# Substitutions in a minibinder against a PsbP domain protein

The target is the PsbP C-terminal domain-containing protein from Nocardioides sp. Root190.

Target sequence: MLASVVSASLATSLVACGDDDPATGPSDPSSNASTETGEPSGDPGEPSAEPATGPELESNNLRMRLFASPDWNVRTLGTLMGASLDSDDGLFEVRVSGIATTSEDLERDAEIAEENEAIERTSPQRVANRVIQGVELFVLEGEDDRYRSVVLGGFHNGYQVNIDIDFPADWPDADALIESMLASVEWK

Starting binder: MTIEEIMAKYVTSKKDVEAVKALVKRYTYNGKPLNDEQKEHIVDTLQFLAEQRMRRENKGKKK

Predicted complex (target, then binder):
Amino acid sequence: MLASVVSASLATSLVACGDDDPATGPSDPSSNASTETGEPSGDPGEPSAEPATGPELESNNLRMRLFASPDWNVRTLGTLMGASLDSDDGLFEVRVSGIATTSEDLERDAEIAEENEAIERTSPQRVANRVIQGVELFVLEGEDDRYRSVVLGGFHNGYQVNIDIDFPADWPDADALIESMLASVEWK
Amino acid sequence: MTIEEIMAKYVTSKKDVEAVKALVKRYTYNGKPLNDEQKEHIVDTLQFLAEQRMRRENKGKKK
Repeated sequence: MLASVVSASLATSLVACGDDDPATGPSDPSSNASTETGEPSGDPGEPSAEPATGPELESNNLRMRLFASPDWNVRTLGTLMGASLDSDDGLFEVRVSGIATTSEDLERDAEIAEENEAIERTSPQRVANRVIQGVELFVLEGEDDRYRSVVLGGFHNGYQVNIDIDFPADWPDADALIESMLASVEWK
Repeated sequence: MTIEEIMAKYVTSKKDVEAVKALVKRYTYNGKPLNDEQKEHIVDTLQFLAEQRMRRENKGKKK
């Protein structure tokens, strides 16, 4: 029974790890760290995006404007309002809804919403929550090679809220357009 | 309309079945039955999604 042996001849690898010195690289771990001592303005949460001015979507507990375009096709149903913008690159689609609820458990709602969205081609997953016009919402984001999705949801004033945005992944300036729409939200 | 009737009439894709399950779970996890507004929202959501699928399919093909 021969046990094979390993022969490591010549592995002169490597002695290369000297420490180097004085690279003034990023040694200041907090050069940009805050230091907000006494600063004035209320800004964190200050959305400086210009509010969108296009057609309005409305649900029981919010209004939100779409970014301006002459080509939105707005669809109103009994409990949701949505719109699609048709282009050669695909469809930019938005919908809002608000349904009366006795729940206020944002974390549980986010978990259920993420389970539902896992079957979408973009498979949106949780990212950090956002505060939109004073209301904290969970956020899901996902993307495949053709489309992106952004979902915001939560609770306000006795209603369960959803804002769903689905759009081509290469839509120009989409993030800024979405921020403009969110900056236009008015809670009811 | 019952959930079974809603599914028979408005579900047109396997993804619709999962959307209904998710909405039902979202509305009933505390043991309360669906109310009429919640059922209407399930219908409206299914209709919107079906229209969206049709638009995307037609546009993506460009035949």

All structures and binding changes here are computer predictions, not laboratory measurements.

## Trial 1: isoleucine in place of Lys25, leucine in place of His41

Predicted affinity decreases, so the starting binder remains the current lead. In the binder's second helix, Lys25 forms a salt bridge with target Glu115; in its third, His41 hydrogen-bonds to target Thr79. Hydrocarbon side chains can do neither, which may explain the decline.

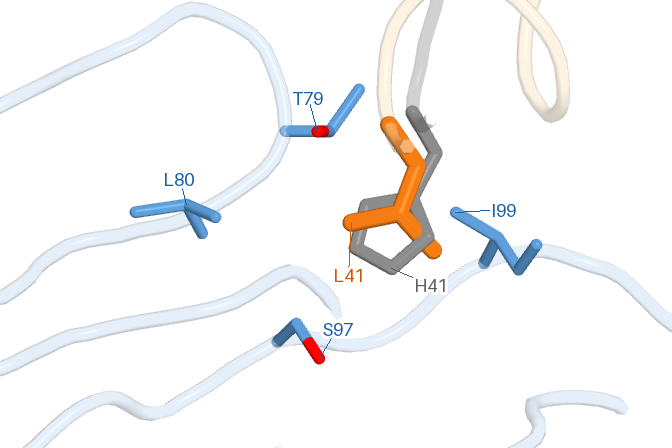
Leucine in place of His41 near target Thr79 and Ile99, with the old side chain gray, the new one orange and target residues blue. Each close-up shows one of several predicted models, with close polar atoms joined by dashes; a bond that most other predictions lack is treated as absent in the text.

## Trial 2: alanine in place of Lys15, glutamine in place of Arg26, threonine in place of Asp44

The modelled interface deteriorates sharply. Neutral glutamine loses the arginine's salt bridge to target Asp109 and its hydrogen bond to Asn162. Threonine loses the aspartate's hydrogen bonds to the target's Gly78–Thr79 loop. These losses probably matter more than removing the lysine, which only grazes the target.

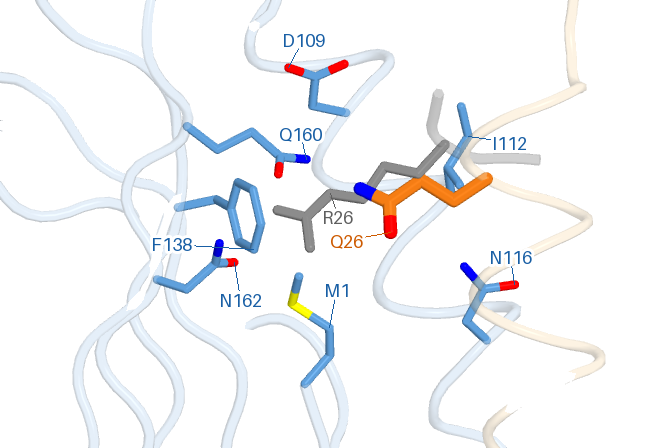
Glutamine in place of Arg26, with target Asp109, Ile112 and Asn162.

## Trial 3: threonine in place of Glu18, phenylalanine in place of Leu49

Predicted affinity is essentially unchanged, and neither substitution is kept. Threonine rests against target Ile119 as glutamate does, while phenylalanine makes fuller contact with target Arg95. Binder Arg55 switches its salt bridge from target Glu93 to Asp86.

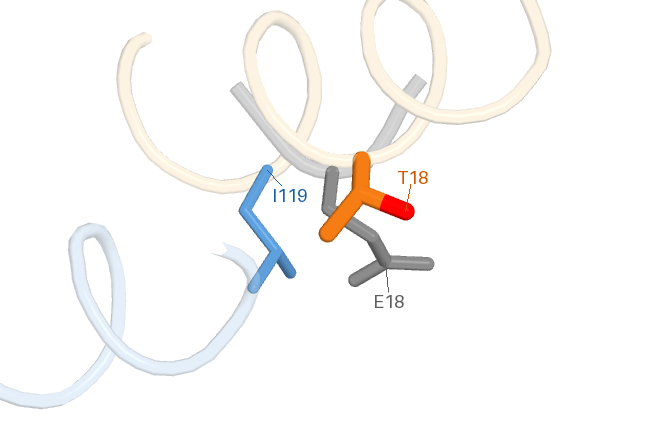
Threonine in place of Glu18, with target Ile119.

## Trial 4: leucine in place of Tyr27, tyrosine in place of His41, leucine in place of Gln52

Together these are predicted to impair binding. Binder Tyr41 hydrogen-bonds to target Ser97 instead of Thr79. The leucines give up packing on target Ile99 and a hydrogen bond to target Glu93, respectively. No single substitution can be blamed.

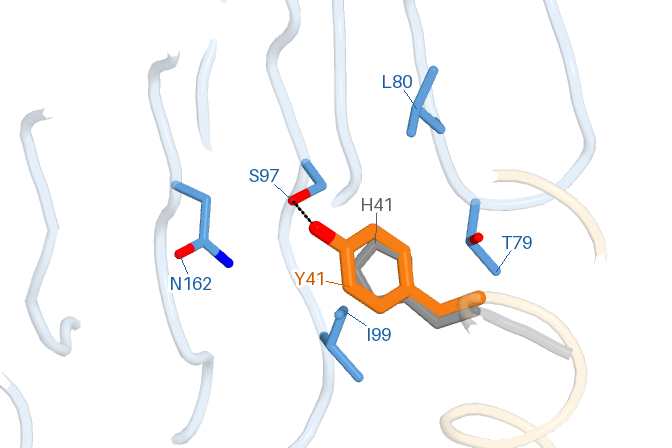
Tyrosine in place of His41, with target Thr79, Ser97 and Ile99.

## Trial 5: tryptophan in place of Glu40, tyrosine in place of Gln52

This pair is predicted to destabilize the complex greatly. Tryptophan loses the glutamate's contact with target Thr79, and tyrosine trades the hydrogen bond to target Glu93 for broader packing. Binder Glu37 and Asp44 also lose hydrogen bonds, suggesting that the added bulk disturbs how the third helix sits.

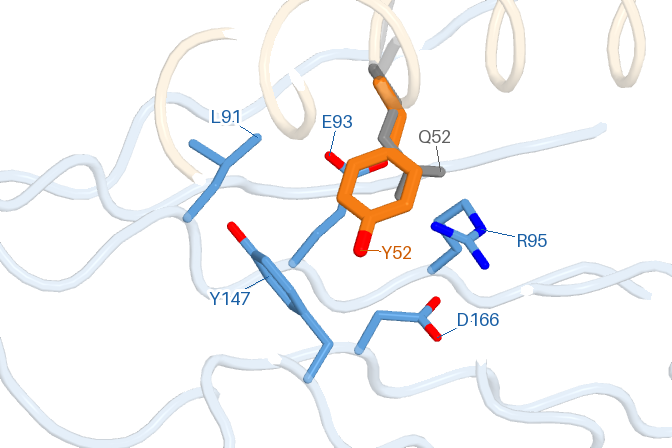
Tyrosine in place of Gln52, with target Leu91, Glu93 and Asp166.

## Trial 6: phenylalanine in place of Leu49, isoleucine in place of Gln52

The modelled interface holds about level, and the current lead stays. Phenylalanine again meets target Arg95, while isoleucine lies against target Leu91 and Glu93. The glutamine's hydrogen bond therefore seems dispensable, at least in this pairing.

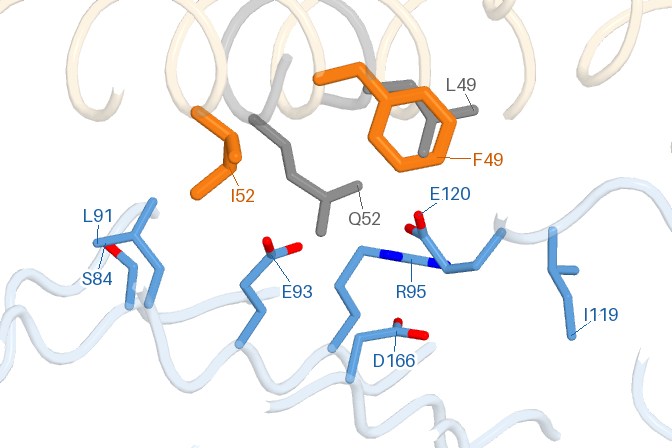
Isoleucine in place of Gln52 and phenylalanine in place of Leu49, with target Leu91, Glu93 and Arg95.

## Trial 7: aspartate in place of Glu18, serine in place of Asp44

Predicted affinity decreases. Binder position 18 still touches target Ile119, but serine bonds to the backbone of target Leu77 instead of Gly78 and Thr79, and the binder shifts. As in trial 2, a hydroxyl appears a poor replacement for a carboxylate, which can accept several hydrogen bonds from this loop.

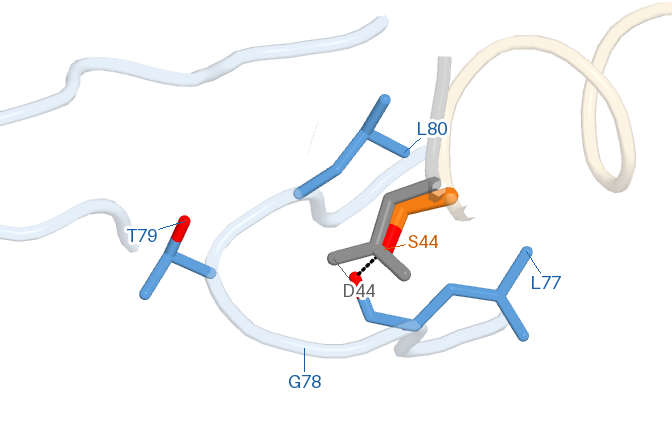
Serine in place of Asp44, with target Leu77 through Leu80.

## Trial 8: threonine in place of Glu37, serine in place of Arg56

The shorter side chains are predicted to impair binding. Threonine loses hydrogen bonds to target Asn60 and the Ala100 backbone. Serine loses the salt bridge to target Glu93 and contact with Tyr147. The binder moves, perhaps because both ends of its third helix are less firmly held.

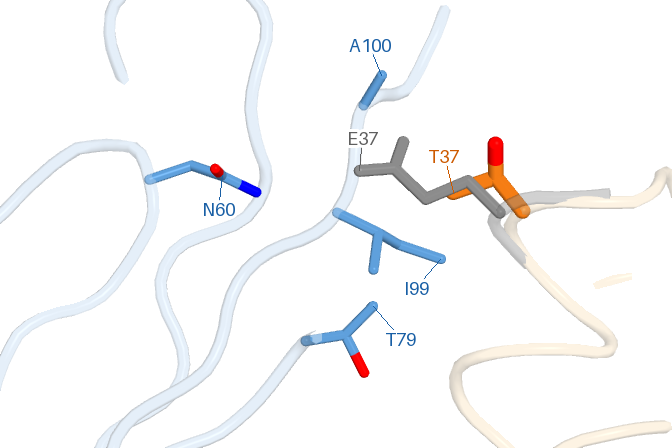
Threonine in place of Glu37, with target Asn60, Ile99 and Ala100.

## Trial 9: glutamine in place of both Glu37 and Arg56, arginine in place of Lys62

The modelled interface deteriorates. Binder Gln37 keeps the bond to target Ala100 but not Asn60, and binder Gln56 cannot form a salt bridge. Charge may thus matter as well as reach. The new arginine's contact with target Gly90 does not compensate.

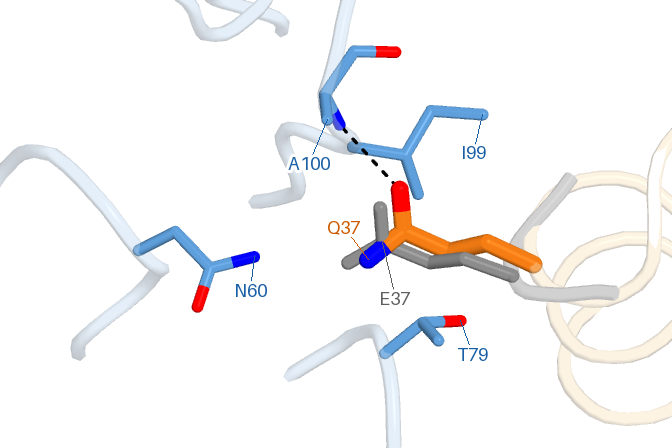
Glutamine in place of Glu37, with target Asn60 and Ala100.

## Trial 10: glutamate in place of Lys32, alanine in place of both Glu40 and Thr45

These substitutions are predicted to destabilize the complex. The binder's loop loses the lysine's hydrogen bond to target Thr102, and its Ala40 scarcely reaches target Thr79. Either loss could underlie the accompanying shift of the binder. Its position 45 only brushes target Leu80, before and after.

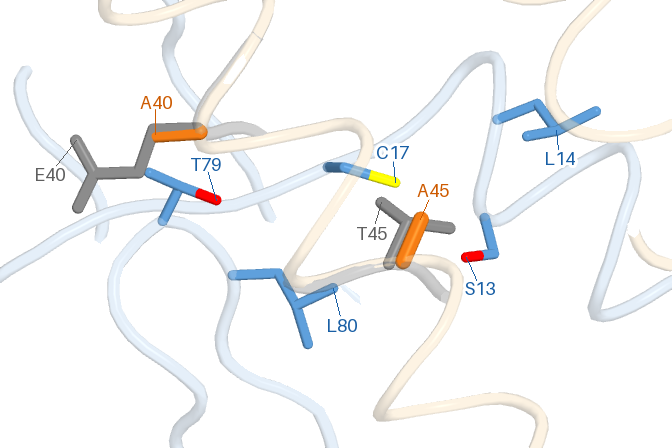
Alanine in place of Thr45 and Glu40 near target Thr79 and Leu80, with the old binder overlaid on the new pose.

## Trial 11: isoleucine in place of Tyr27, glutamate in place of Arg55

Predicted affinity decreases steeply. The binder cannot be placed reliably, so its new contacts are unknown. In the current lead, the tyrosine meets target Ile99 and the arginine pairs with target Glu93. Repulsion between two glutamates is a plausible but unproven cause.

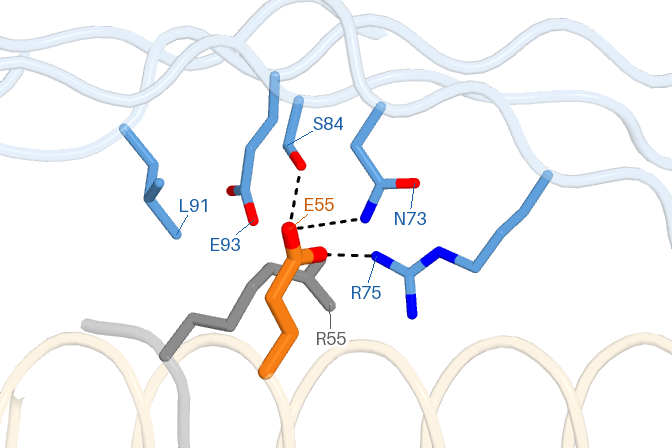
Glutamate in place of Arg55, with target Ser84 and Glu93.

## Trial 12: threonine in place of Ala19, glutamate in place of Lys61

The modelled interface improves, and this design becomes the current lead. In the binder's tail, Lys61 has no steady partner, whereas Glu61 packs against and hydrogen-bonds to target Tyr147 and makes a backbone hydrogen bond to target Arg146. Threonine makes no lasting contact, so the tail is the likelier source of the gain, although neither substitution is tested alone.

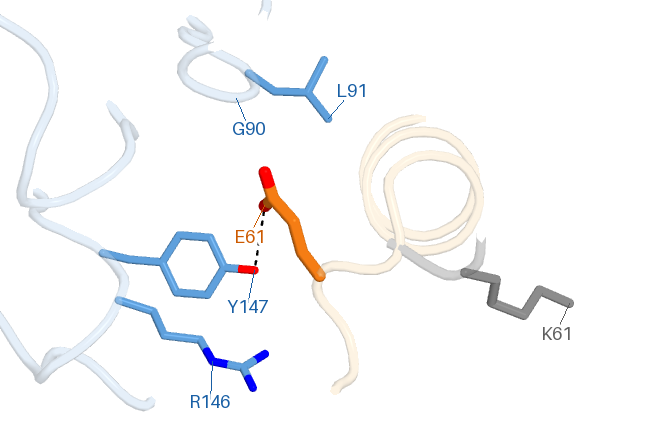
Glutamate in place of Lys61 near target Arg146 and Tyr147, with the old binder overlaid on the new pose.

## Trial 13: leucine in place of Ala22, glutamine in place of Glu40, tryptophan in place of Phe48

Predicted affinity increases, and all three join the current lead. Tryptophan keeps the phenylalanine's contacts with target Leu77, Leu80, Gly82 and Arg95, and adds Arg75, Ala83 and Glu93. Glycine's lack of a side chain plausibly leaves room on this sheet for the broader ring. Leucine extends to target Glu115, while glutamine still touches target Thr79. Binder Glu61 also gains a salt bridge to target Arg121, so the improvement may have several sources.

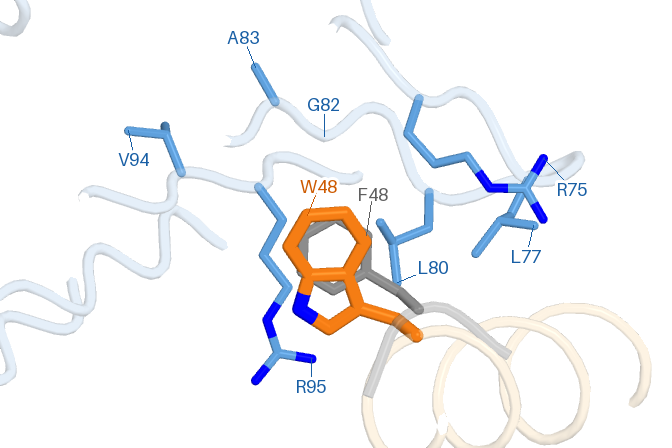
Tryptophan in place of Phe48, with target Arg75, Leu80, Gly82 and Arg95.

## Trial 14: phenylalanine in place of both Leu22 and Tyr27, valine in place of Thr45

Predicted affinity hardly moves, and the current lead is retained. Binder Phe22 exchanges target Glu115 for Ile112 and Ala113, and valine remains peripheral. Binder Phe27 still lies on target Ile99, suggesting that the ring matters more than the hydroxyl.

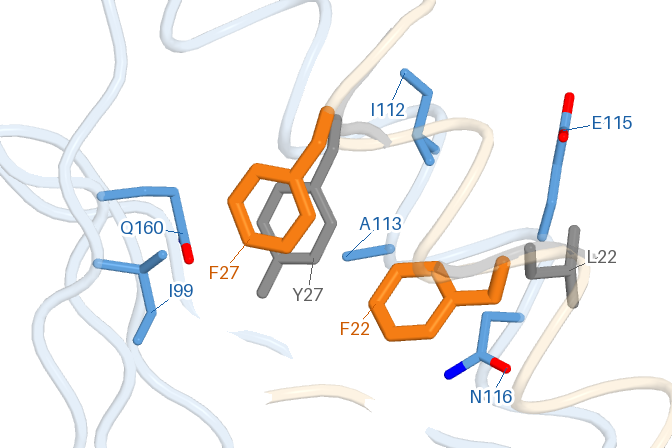
Phenylalanine in place of Leu22 and Tyr27, with target Ile99, Ile112 and Asn116.

## Trial 15: aspartate in place of Gln47, methionine in place of Arg56

The pair is predicted to impair binding severely. Aspartate gains a salt bridge to target Arg75, while methionine leaves target Tyr147 for Leu14, Val15 and Leu91. The binder shifts and loses packing on target Ile99, Ile112 and Glu115, which may outweigh the local gains.

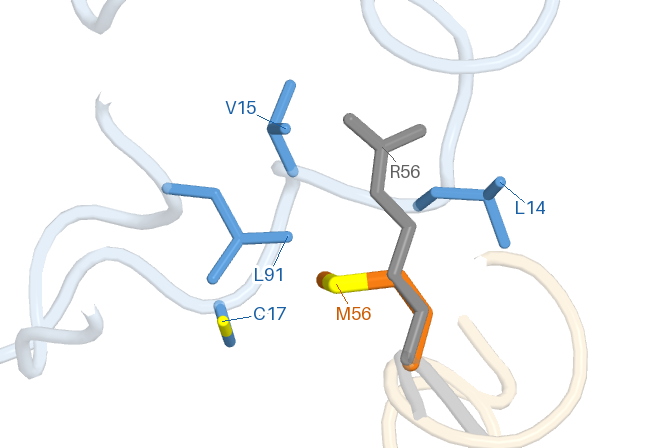
Methionine in place of Arg56 near target Leu14, Val15 and Leu91, with the old binder overlaid on the new pose.

## Trial 16: phenylalanine in place of Tyr27, arginine in place of Gln52, proline in place of Lys62

The modelled interface deteriorates. Phenylalanine preserves contact with target Ile99. Arginine pairs with target Glu93 and Asp166 but approaches the target's positive Arg95. Proline may constrain the tail, where binder Glu61 loses its bridge to target Arg121.

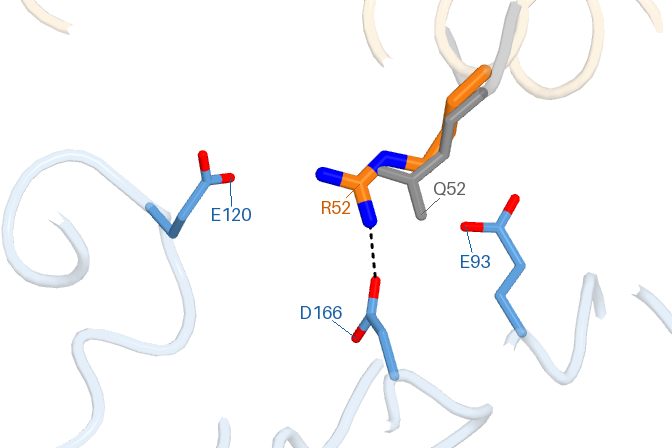
Arginine in place of Gln52, with target Glu93 and Asp166.

## What this target wants from a binder

The best design comes from trial 13 and also carries both trial 12 substitutions. Its interface is confidently modelled, and its predicted affinity is far above that of the start.

Final binder: MTIEEIMAKYVTSKKDVETVKLLVKRYTYNGKPLNDEQKQHIVDTLQWLAEQRMRRENKGEKK

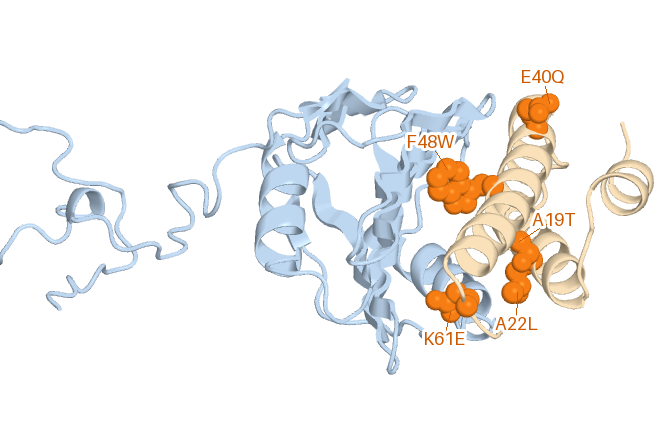
The final complex, with the target pale blue, the binder pale orange and substituted side chains as orange spheres.

The predictions favor a broad aromatic ring at binder position 48, over target Gly82, and glutamate at binder position 61, beside target Arg121, Arg146 and Tyr147. Leucine at binder position 22 fits against the target's helix. Each arrives with other substitutions, so their individual value is inferred.

They also favor keeping the binder's polar anchors: Arg26 for target Asp109, Lys25 for target Glu115, Glu37 for target Asn60 and Ala100, and His41 and Asp44 for the target's Thr79 loop. An aromatic ring at binder position 27 and arginines at 55 and 56 seem worth preserving.

The modelled combinations argue against shortening or neutralizing these anchors, placing an acid at binder position 55, or introducing tryptophan at 40 or tyrosine or arginine at 52.